# A nanobody on a heme-degrading domain protein: reading the interface residue by residue

## The target and its site

The target is a heme-degrading domain-containing protein from Erysipelotrichales, and the sequence shown may be one domain of it.

Target sequence: MEELLQLEKDLSFISFDHEDAYHLGQMLVDKVNTQNLKPLRIRIVLNHDIVFQYLMNGKNGEEWLNRKQKTVEMFEHSSYYIWTCQETNHQYDKYLDDDSMAICGGGFPLIVNDEIIGCCIVSGLQHDQDHQIIVDCLKELKRKKEDL

The site combines helix residues, among them Trp64, Arg67, Lys68, Trp83, Glu87 and Leu96, with strand residues such as Ser123 and loop residues such as Asp97, Asp99 and Gln126. Greasy and aromatic patches therefore lie beside both positive and negative charges. The binder is a nanobody, a single domain that reaches its target mainly through three loops, CDR1, CDR2 and CDR3. Every pose and every effect on binding described here is computed, not measured in a laboratory.

Starting binder sequence: EVQLVESGGGLVQAGDSLRLSCTASGRTFSFNAIAWFRQAPGKEREFVSVIFQEDDYTDYADSVRGRFSISADSAKNTVYLQMNSLKPEDTAVYYCAVSAQPDYKTASKVSKYYHWGQGTQVTVSS

This is the structural model for those sequences.
């Protein structure tokens, strides 16, 4: 649990704009193709606007994107952290029968200067892998932005 | 509200096949984890199989792997359990169950499922 909270702090940014969102979305697609993963649904939200959404071939519908987004927005942590809290402490029992929420990995808050300004949402893999692909791409994007 | 109705049970001989159906009303199954469990007399409910509609992930209990197959027909709002090479130890009431929260690592746990059907009896004679 503490490592997941530290990860959110480590993957925060000093700036994150619509071009960053577009690049993040492309990185996610590229990761699927280069690692021969199952196709994804991808959504990136900034200031309540969907600024990138892409459903790769074989994926339909956006309900899982909506559910994961709502979870991140309501609880203000990655949906994998929320899942871990539920598994460890039963902290979210009243939401287990709520199919408008997703207590599983694949949603990650986008944090700029200690404020959540949006989220990156992925569905299509096992939920811990949905979480991990976001983390991997955020690490790479952050490194690239710092090299500029 | 989701209501689940199992069907397709019956009395068969060892080596026979049966296909169980679980039909939902109220909401589409295509967005949930749907599992089969079974309960033999005097025993606890045990996991049989699960399908996750999001990514077509399936899993099976070791005792049925290779003999049973789970599938979904979203147009009919139905999940199937094809049971081949049936054995007397497969005799049980079979339940379908639905979880709103897809958690692959704990999908075999009864406590992860919030809606259950009433069950269908499968009896396999030797």
């Amino acid at each position: 649990m503490e490592e997941l909270l530290q990860l959110e702090k480590d993957l925060s940014f000093i700036s994150f704009d619509h071009e960053d969102a577009y690049h993040l979305g492309q990185m996610l697609v590229d990761k699927v193709n280069t690692q021969n993963l199952k196709p994804l649904r991808i959504r990136i939200v900034l200031n309540h606007d969907i600024v990138f959404q892409y459903l790769m071939n074989g994926k339909n519908g956006e309900e899982w994107l909506n559910r994961k987004q709502k979870t991140v927005e309501m609880f203000e942590h990655s949906s994998y952290y929320i899942w871990t809290c539920q598994e460890t402490n039963h902290q979210y029992d009243k939401y287990l029968d709520d199919d408008s929420m997703a207590i599983c990995g694949g949603g990650f808050p986008l944090i700029v200067n200690d404020e959540i300004i949006g989220c990156c949402i992925v569905s299509g893999l096992q939920h811990d892998q949905d979480h991990q692909i976001i983390v991997d791409c955020l690490k790479e994007l952050k490194r690239k932005k710092e090299d500029l | 509200e989701v209501q689940l109705v199992e069907s397709g049970g019956g009395l068969v001989q060892a080596g026979d096949s049966l296909r169980l159906s679980c039909t939902a009303s109220g909401r589409t199954f295509s967005f949930n984890a749907i599992a089969w469990f079974r309960q033999a007399p005097g025993k606890e409910r045990e996991f049989v199989s699960v399908i996750f509609q999001e990514d077509d992930y399936t899993d099976y209990a070791d005792s049925v792997r290779g003999r049973f197959s789970i599938s979904a027909d979203s147009a009919k709002n139905t999940v199937y359990l094809q049971m081949n090479s049936l054995k007397p130890e497969d005799t049980a009431v079979y339940y379908c169950a639905v979880s709103a929260q897809p958690d692959y690592k704990t999908a075999s746990k009864v406590s992860k499922y919030y809606h259950w059907g009433q069950g269908t009896q499968v009896t396999v004679s030797s």

## CDR1 beside Arg67 and Asp97

What might a hydroxyl add at the tip of CDR1, and a greasy side chain in CDR3? The first variant carries F31Y and Q101L. The parent has no pose settled enough to say what Phe31 or Gln101 touches. The pair is predicted to be advantageous, so it becomes the parent. The binder's Tyr31 now hydrogen-bonds to the target's Asp97, while Leu101 has no steady contact. The polar hydroxyl probably suits an acidic neighbor, though the two mutations are not separated.

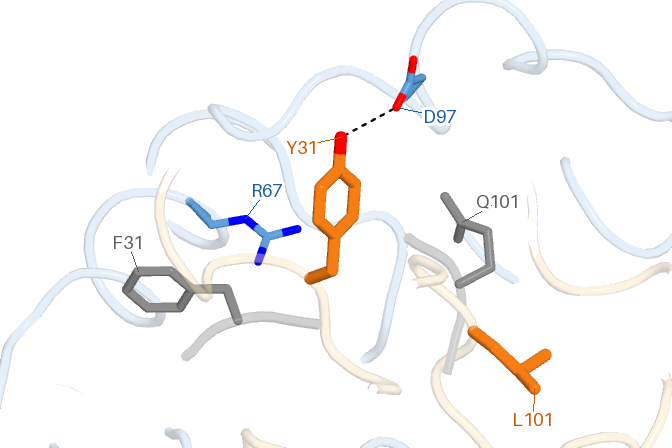
F31Y and Q101L in close-up, with the old binder laid onto the new pose: old side chains gray, new ones orange, and target residues Arg67 and Asp97 blue. Throughout, dashed lines are the polar contacts of just the one model drawn; the discussion ignores those that don't recur across predictions.

Next door sits Ser30, whose backbone hydrogen-bonds to the target's Arg67. Does its small side chain matter? S30G removes it. The variant is predicted to be damaging, and the parent stays. Gly30 no longer has a reliable pose. Because the original contact runs through the backbone, which glycine also has, the contacts alone don't explain the loss.

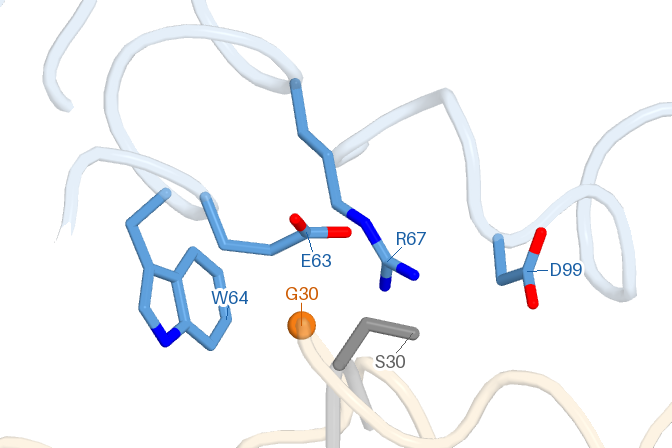
S30G in close-up, with target residues Glu63, Trp64, Arg67 and Asp99.

## CDR3 near Trp83 and Asp97

Can a residue with only light contacts be exchanged freely? In CDR3, Asp103 just grazes the target's Trp83, Gln126 and His127. D103S swaps its charge for a small, neutral, polar group. Predicted binding is far weaker, and the mutation is dropped. Ser103 has no dependable placement, and such slight contacts don't account for so large an effect.

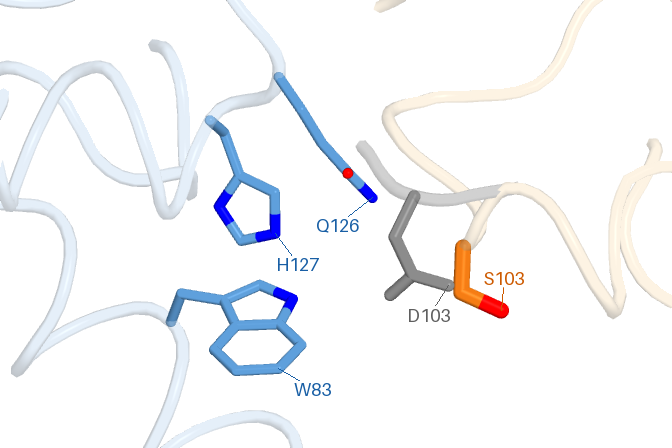
D103S in close-up, with the variant laid onto the earlier design's pose and target residues Trp83, Gln126 and His127 drawn.

At the far end of CDR3, Tyr114 lies against Asp97 and hydrogen-bonds to the backbone of Leu96. What if an arginine stands there instead? Y114R is predicted to be advantageous and is carried forward. Arg114 forms a salt bridge with Asp97, and Ser30 now packs against Asp99. Opposite charges offer a likely reason: the target is acidic here, and arginine answers that directly.

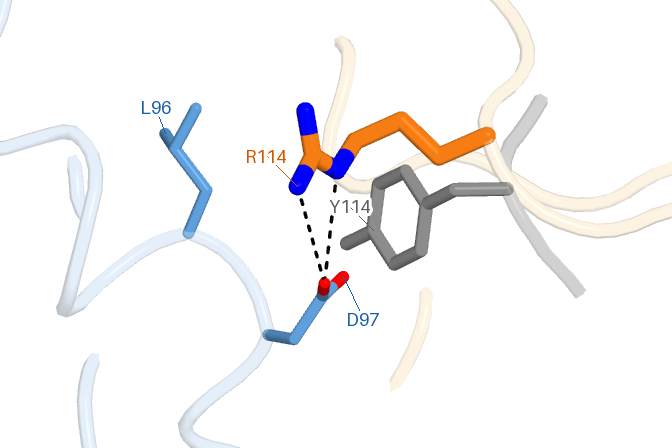
Y114R in close-up, with target residues Leu96 and Asp97.

## CDR2 around Lys68

How does CDR2 respond when its charges are rearranged? One variant joins Q53E to E54R. Gln53 only brushes Trp64, but Glu54 is busy: it packs on Trp64 and Ser123, hydrogen-bonds to Ser123, forms a salt bridge with Lys68, and uses its backbone to reach Lys59. It also sits near Asp130, a like charge. The pair is predicted to be strongly damaging, so the parent is kept. Neither new residue has a confident position. Arginine cannot replace the salt bridge to Lys68, which may be part of the reason, but Q53E came along too.

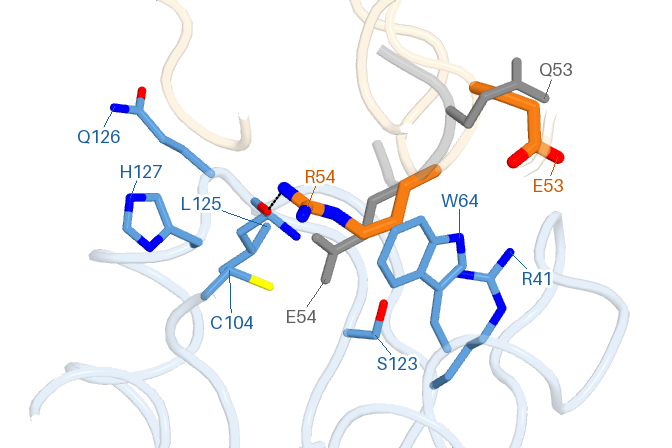
Q53E and E54R in close-up, with target residues Arg41, Trp64, Cys104, Ser123, Leu125, Gln126 and His127.

## The CDR1 tip and the Trp83 patch

Would smaller, more polar groups serve at two greasier positions? Y31N and P102S are made together. Tyr31 touches Asp97 lightly, and Pro102 packs on Trp83, Cys104 and His127. Predicted binding is far weaker, and neither mutation is kept. Asn31 shifts to Glu63, with a backbone hydrogen bond to Arg67, while Ser102 rests on Trp64 and Cys104. Less greasy surface against Trp83 and His127 may contribute, but the pair can't be split into shares.

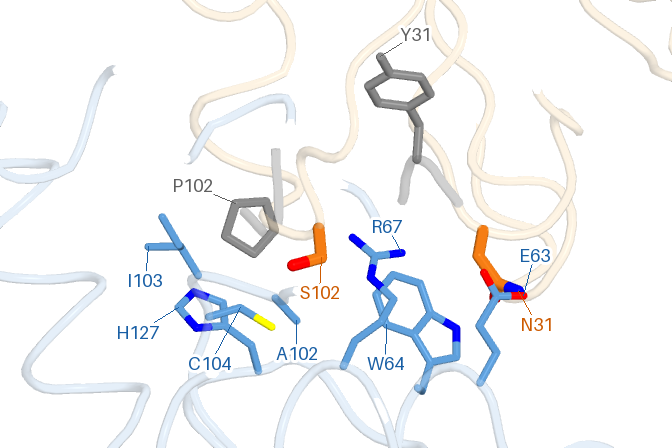
Y31N and P102S in close-up, with target residues Glu63, Trp64, Arg67, Ala102, Ile103, Cys104 and His127.

And if position 31 grows larger and stays aromatic? Y31W tests this alone, again starting from a Tyr31 that makes slight contact with Asp97. The variant is predicted to be damaging, and the parent is unchanged. Trp31 packs on Glu63 and Trp64, and its backbone hydrogen-bonds to Arg67. Elsewhere, Ser30 leaves Asp99, Asp55 leaves Gly124 and Pro102 leaves Trp83. The bulkier ring seems to gain local contacts at the expense of others. Asn31 also turned toward Glu63, so leaving Asp97 may be a shared cost.

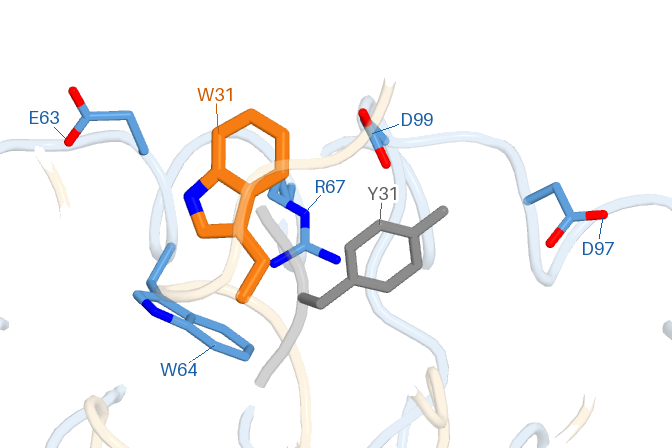
Y31W in close-up, with target residues Glu63, Trp64, Arg67, Asp97 and Asp99.

## From Leu96 to Gln126

What can one small greasy residue do beside another? Ala100, in CDR3, only skims the target's Leu96. A100P enlarges its nonpolar surface. The mutation is predicted to be advantageous and joins the parent. Pro100 now packs on Leu96, and the simplest inference is that more nonpolar surface suits this leucine.

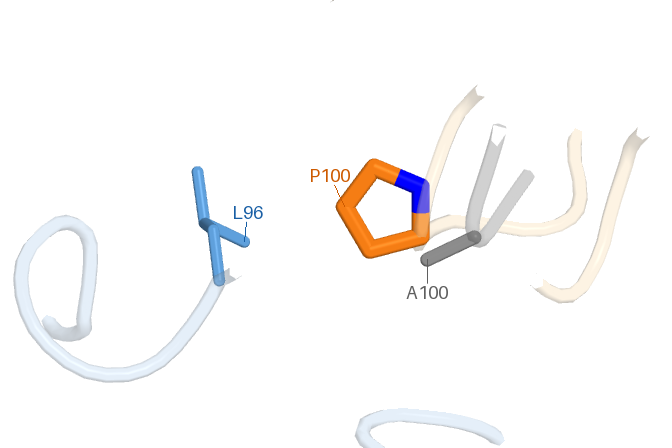
A100P in close-up, with target residue Leu96.

Is a large aromatic residue needed next to Gln126? In CDR2, Tyr57 makes only faint contact there; in CDR3, Lys105 has no steady contact. The next variant combines Y57T with K105N. Predicted binding is stronger, and both mutations are carried forward. Thr57 hydrogen-bonds to Gln126, while Asn105 still touches nothing steadily. A small polar residue probably suits the polar glutamine, though any share owed to K105N is unknown.

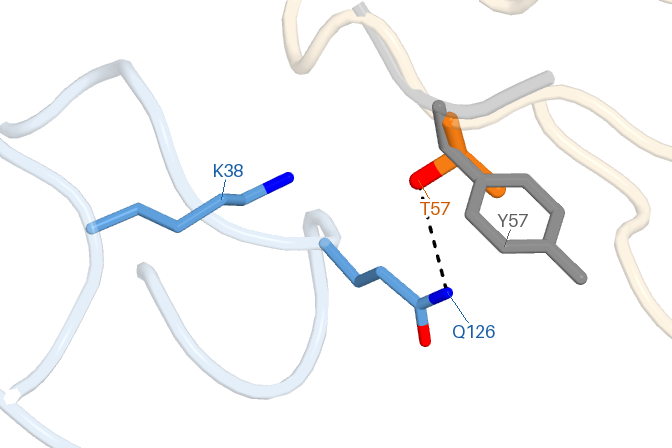
Y57T in close-up, with target residues Lys38 and Gln126.

## Glu87, Gln126 and His127

Asp103 now sits near the target's Glu87, two negative charges side by side. Could a neutral tyrosine settle that corner? D103Y is tried with T57S, which trims the residue hydrogen-bonded to Gln126. The variant is predicted to be damaging and is set aside. Tyr103 does pack on Glu87 and hydrogen-bond to it, and Asp55 gains a salt bridge with Lys38. But Ser57 barely meets Lys38 and Gln126, and Glu54 loses its packing on Lys68 and its bond to the backbone of Gly124. The local gain may not repay those losses.

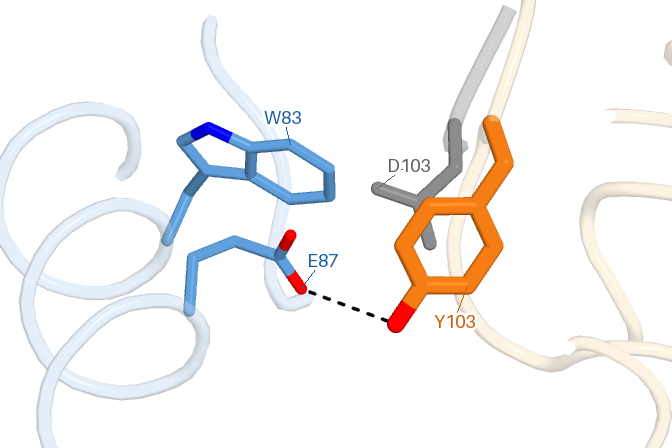
D103Y in close-up, with target residues Trp83 and Glu87.

What if T57S is paired with Y104R instead? Thr57 again starts with its bond to Gln126; Tyr104 packs on Gln126 and His127 and hydrogen-bonds to the backbone of His127. This pair, too, is predicted to be damaging, and the parent stands. Ser57 only grazes Lys38. Arg104 packs on and hydrogen-bonds to Gln126 but gives up His127, and Asp56 loses its salt bridge with Lys59. Losing the aromatic ring beside His127 is one plausible cost.

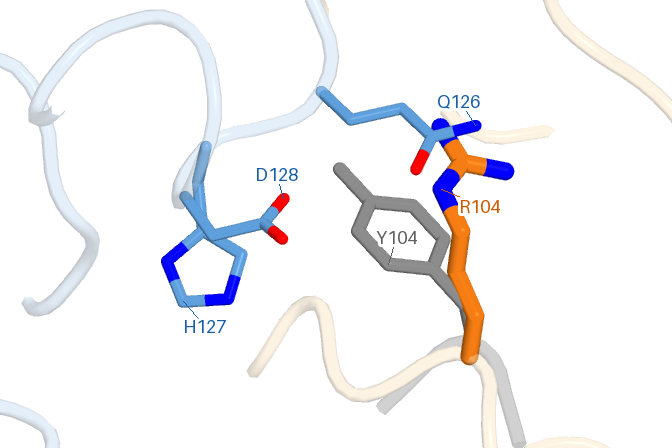
Y104R in close-up, with target residues Gln126, His127 and Asp128.

Does D103Y fare differently when Thr57 is left alone? Here it comes with Q53P, and Gln53 has only a weak touch on Trp64. Asp103 still starts close to Glu87. Predicted binding is weaker, and the parent remains. Pro53 touches Trp64 as lightly as before, and Tyr103 again bonds to and packs on Glu87. Yet Thr57 trades Gln126 for Lys38, and Pro102 comes off Trp83. Again, contacts lost elsewhere may outweigh the gain at Glu87.

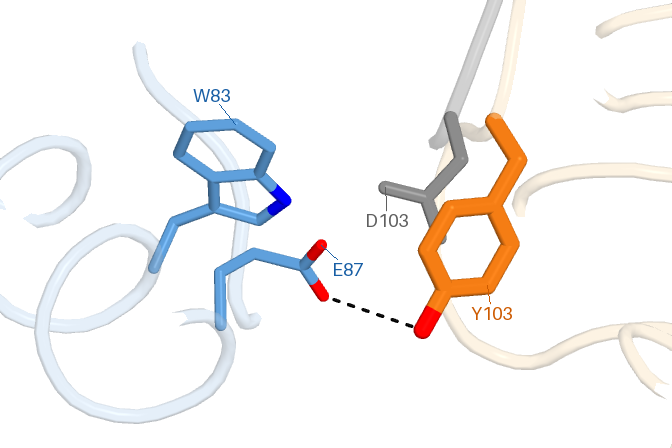
D103Y in close-up, with target residues Trp83 and Glu87.

## Lys68 and the stretch from Gly124 to His127

If Glu54 matters for its negative charge, will a shorter acid do? E54D asks this alone. Glu54 packs on Trp64, Lys68 and Ser123, pairs with Lys68, and hydrogen-bonds to Ser123 and the backbone of Gly124. The mutation is predicted to be damaging and is not adopted. Asp54 keeps the salt bridge and the bond to Ser123, but loses Gly124 and the packing on Lys68 and Ser123. Thr57 also loses Gln126. The shorter side chain probably reaches less of the site.

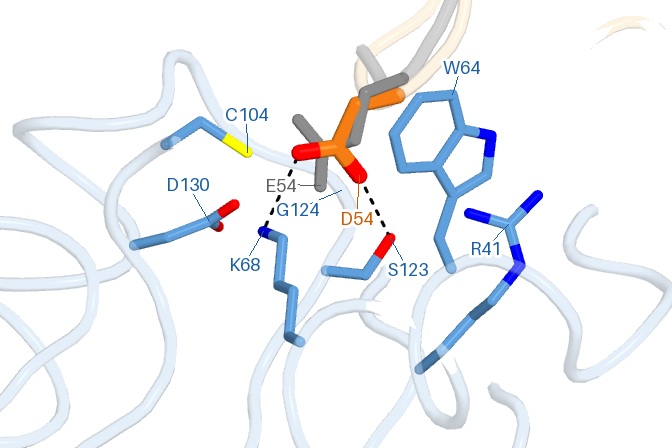
E54D in close-up, with target residues Arg41, Trp64, Lys68, Cys104, Ser123, Gly124 and Asp130.

How much does the charge on Asp55 count? D55N removes it, alongside Y104R. Asp55 packs on Leu125 and Gln126, hydrogen-bonds to the backbone of Gln126, and uses its own backbone to reach Lys38. Tyr104 has its contacts with Gln126 and His127. The pair is predicted to be tolerated, with binding about the same, and is not carried forward. Asn55 shifts to Gly124 and Leu125, and Arg104 hardly meets Gln126. Asparagine stays polar and similar in size, which may help, but opposing effects could also cancel.

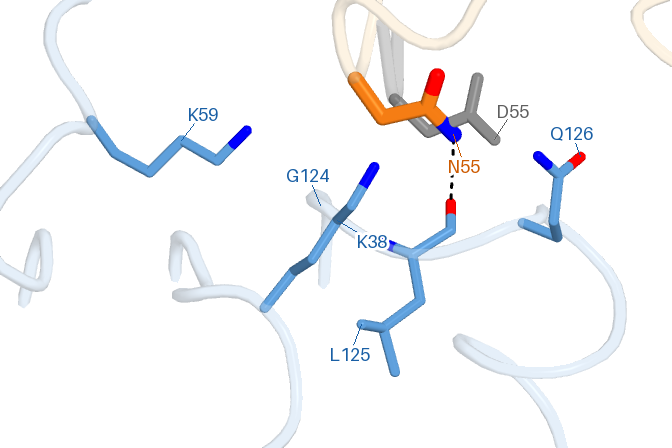
D55N in close-up, with target residues Lys38, Lys59, Gly124, Leu125 and Gln126.

Can both neighbors in CDR3 change at once? D103Y and Y104R replace the acid near Glu87 and the ring on Gln126 and His127. Predicted binding is much weaker, and the parent is retained. Tyr103 makes its usual contacts with Glu87, but Arg104 keeps only Gln126, and Glu54 and Asp56 lose contacts with Lys68, Gly124 and Lys59. The lost aromatic contact with His127 may contribute, though it can't explain everything, since Y104R is tolerated beside D55N.

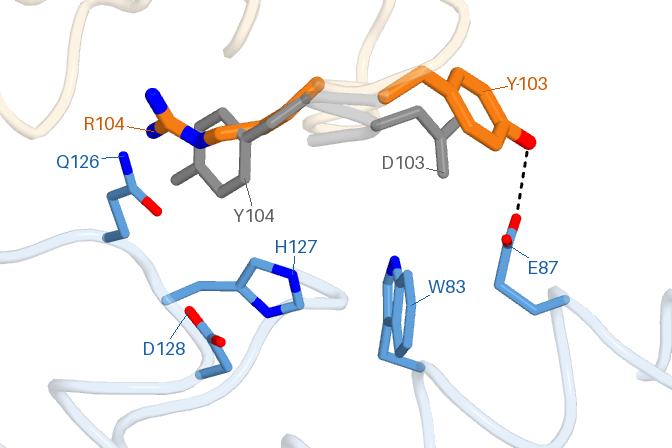
D103Y and Y104R in close-up, with target residues Trp83, Glu87, Gln126, His127 and Asp128.

## The whole interface, and what the target wants

The best design overall is the parent that still stands, carrying F31Y, Q101L, Y114R, A100P, Y57T and K105N. Its predicted binding is far stronger than the starting design's, and its modelled pose is confident.

Final binder sequence: EVQLVESGGGLVQAGDSLRLSCTASGRTFSYNAIAWFRQAPGKEREFVSVIFQEDDTTDYADSVRGRFSISADSAKNTVYLQMNSLKPEDTAVYYCAVSPLPDYNTASKVSKYRHWGQGTQVTVSS

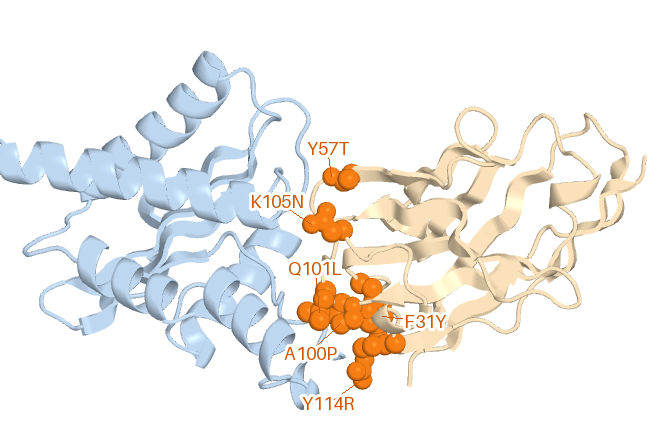
The whole final complex, with the target pale blue, the binder pale orange, and side chains that differ from the start shown as orange spheres.

What, then, do the predictions favor? Against the acidic pair Asp97 and Asp99, they favor positive charge: Arg114 on Asp97 and Arg27 on Asp99. Tyrosine at 31 adds a hydrogen bond to Asp97; tryptophan is predicted to be worse, and asparagine fares badly in a pair. Ser30 is best left in place, for reasons the contacts leave open.

Against Lys68, Ser123 and Gly124, they favor an acid with glutamate's length at position 54. Asp56 adds a salt bridge with Lys59, and a small polar residue, threonine, looks suitable at 57 beside Gln126, though it was never tested alone.

CDR3 supplies the greasy contacts: Pro100 and Leu101 on Leu96, and Pro102 on Trp83 and His127. Tyr104 covers Gln126 and His127, but the case for keeping it is mixed. Asp103 is the puzzle: it sits near a like charge, yet no replacement tried there improves the prediction. The broad caution is to avoid buying one new contact with several old ones.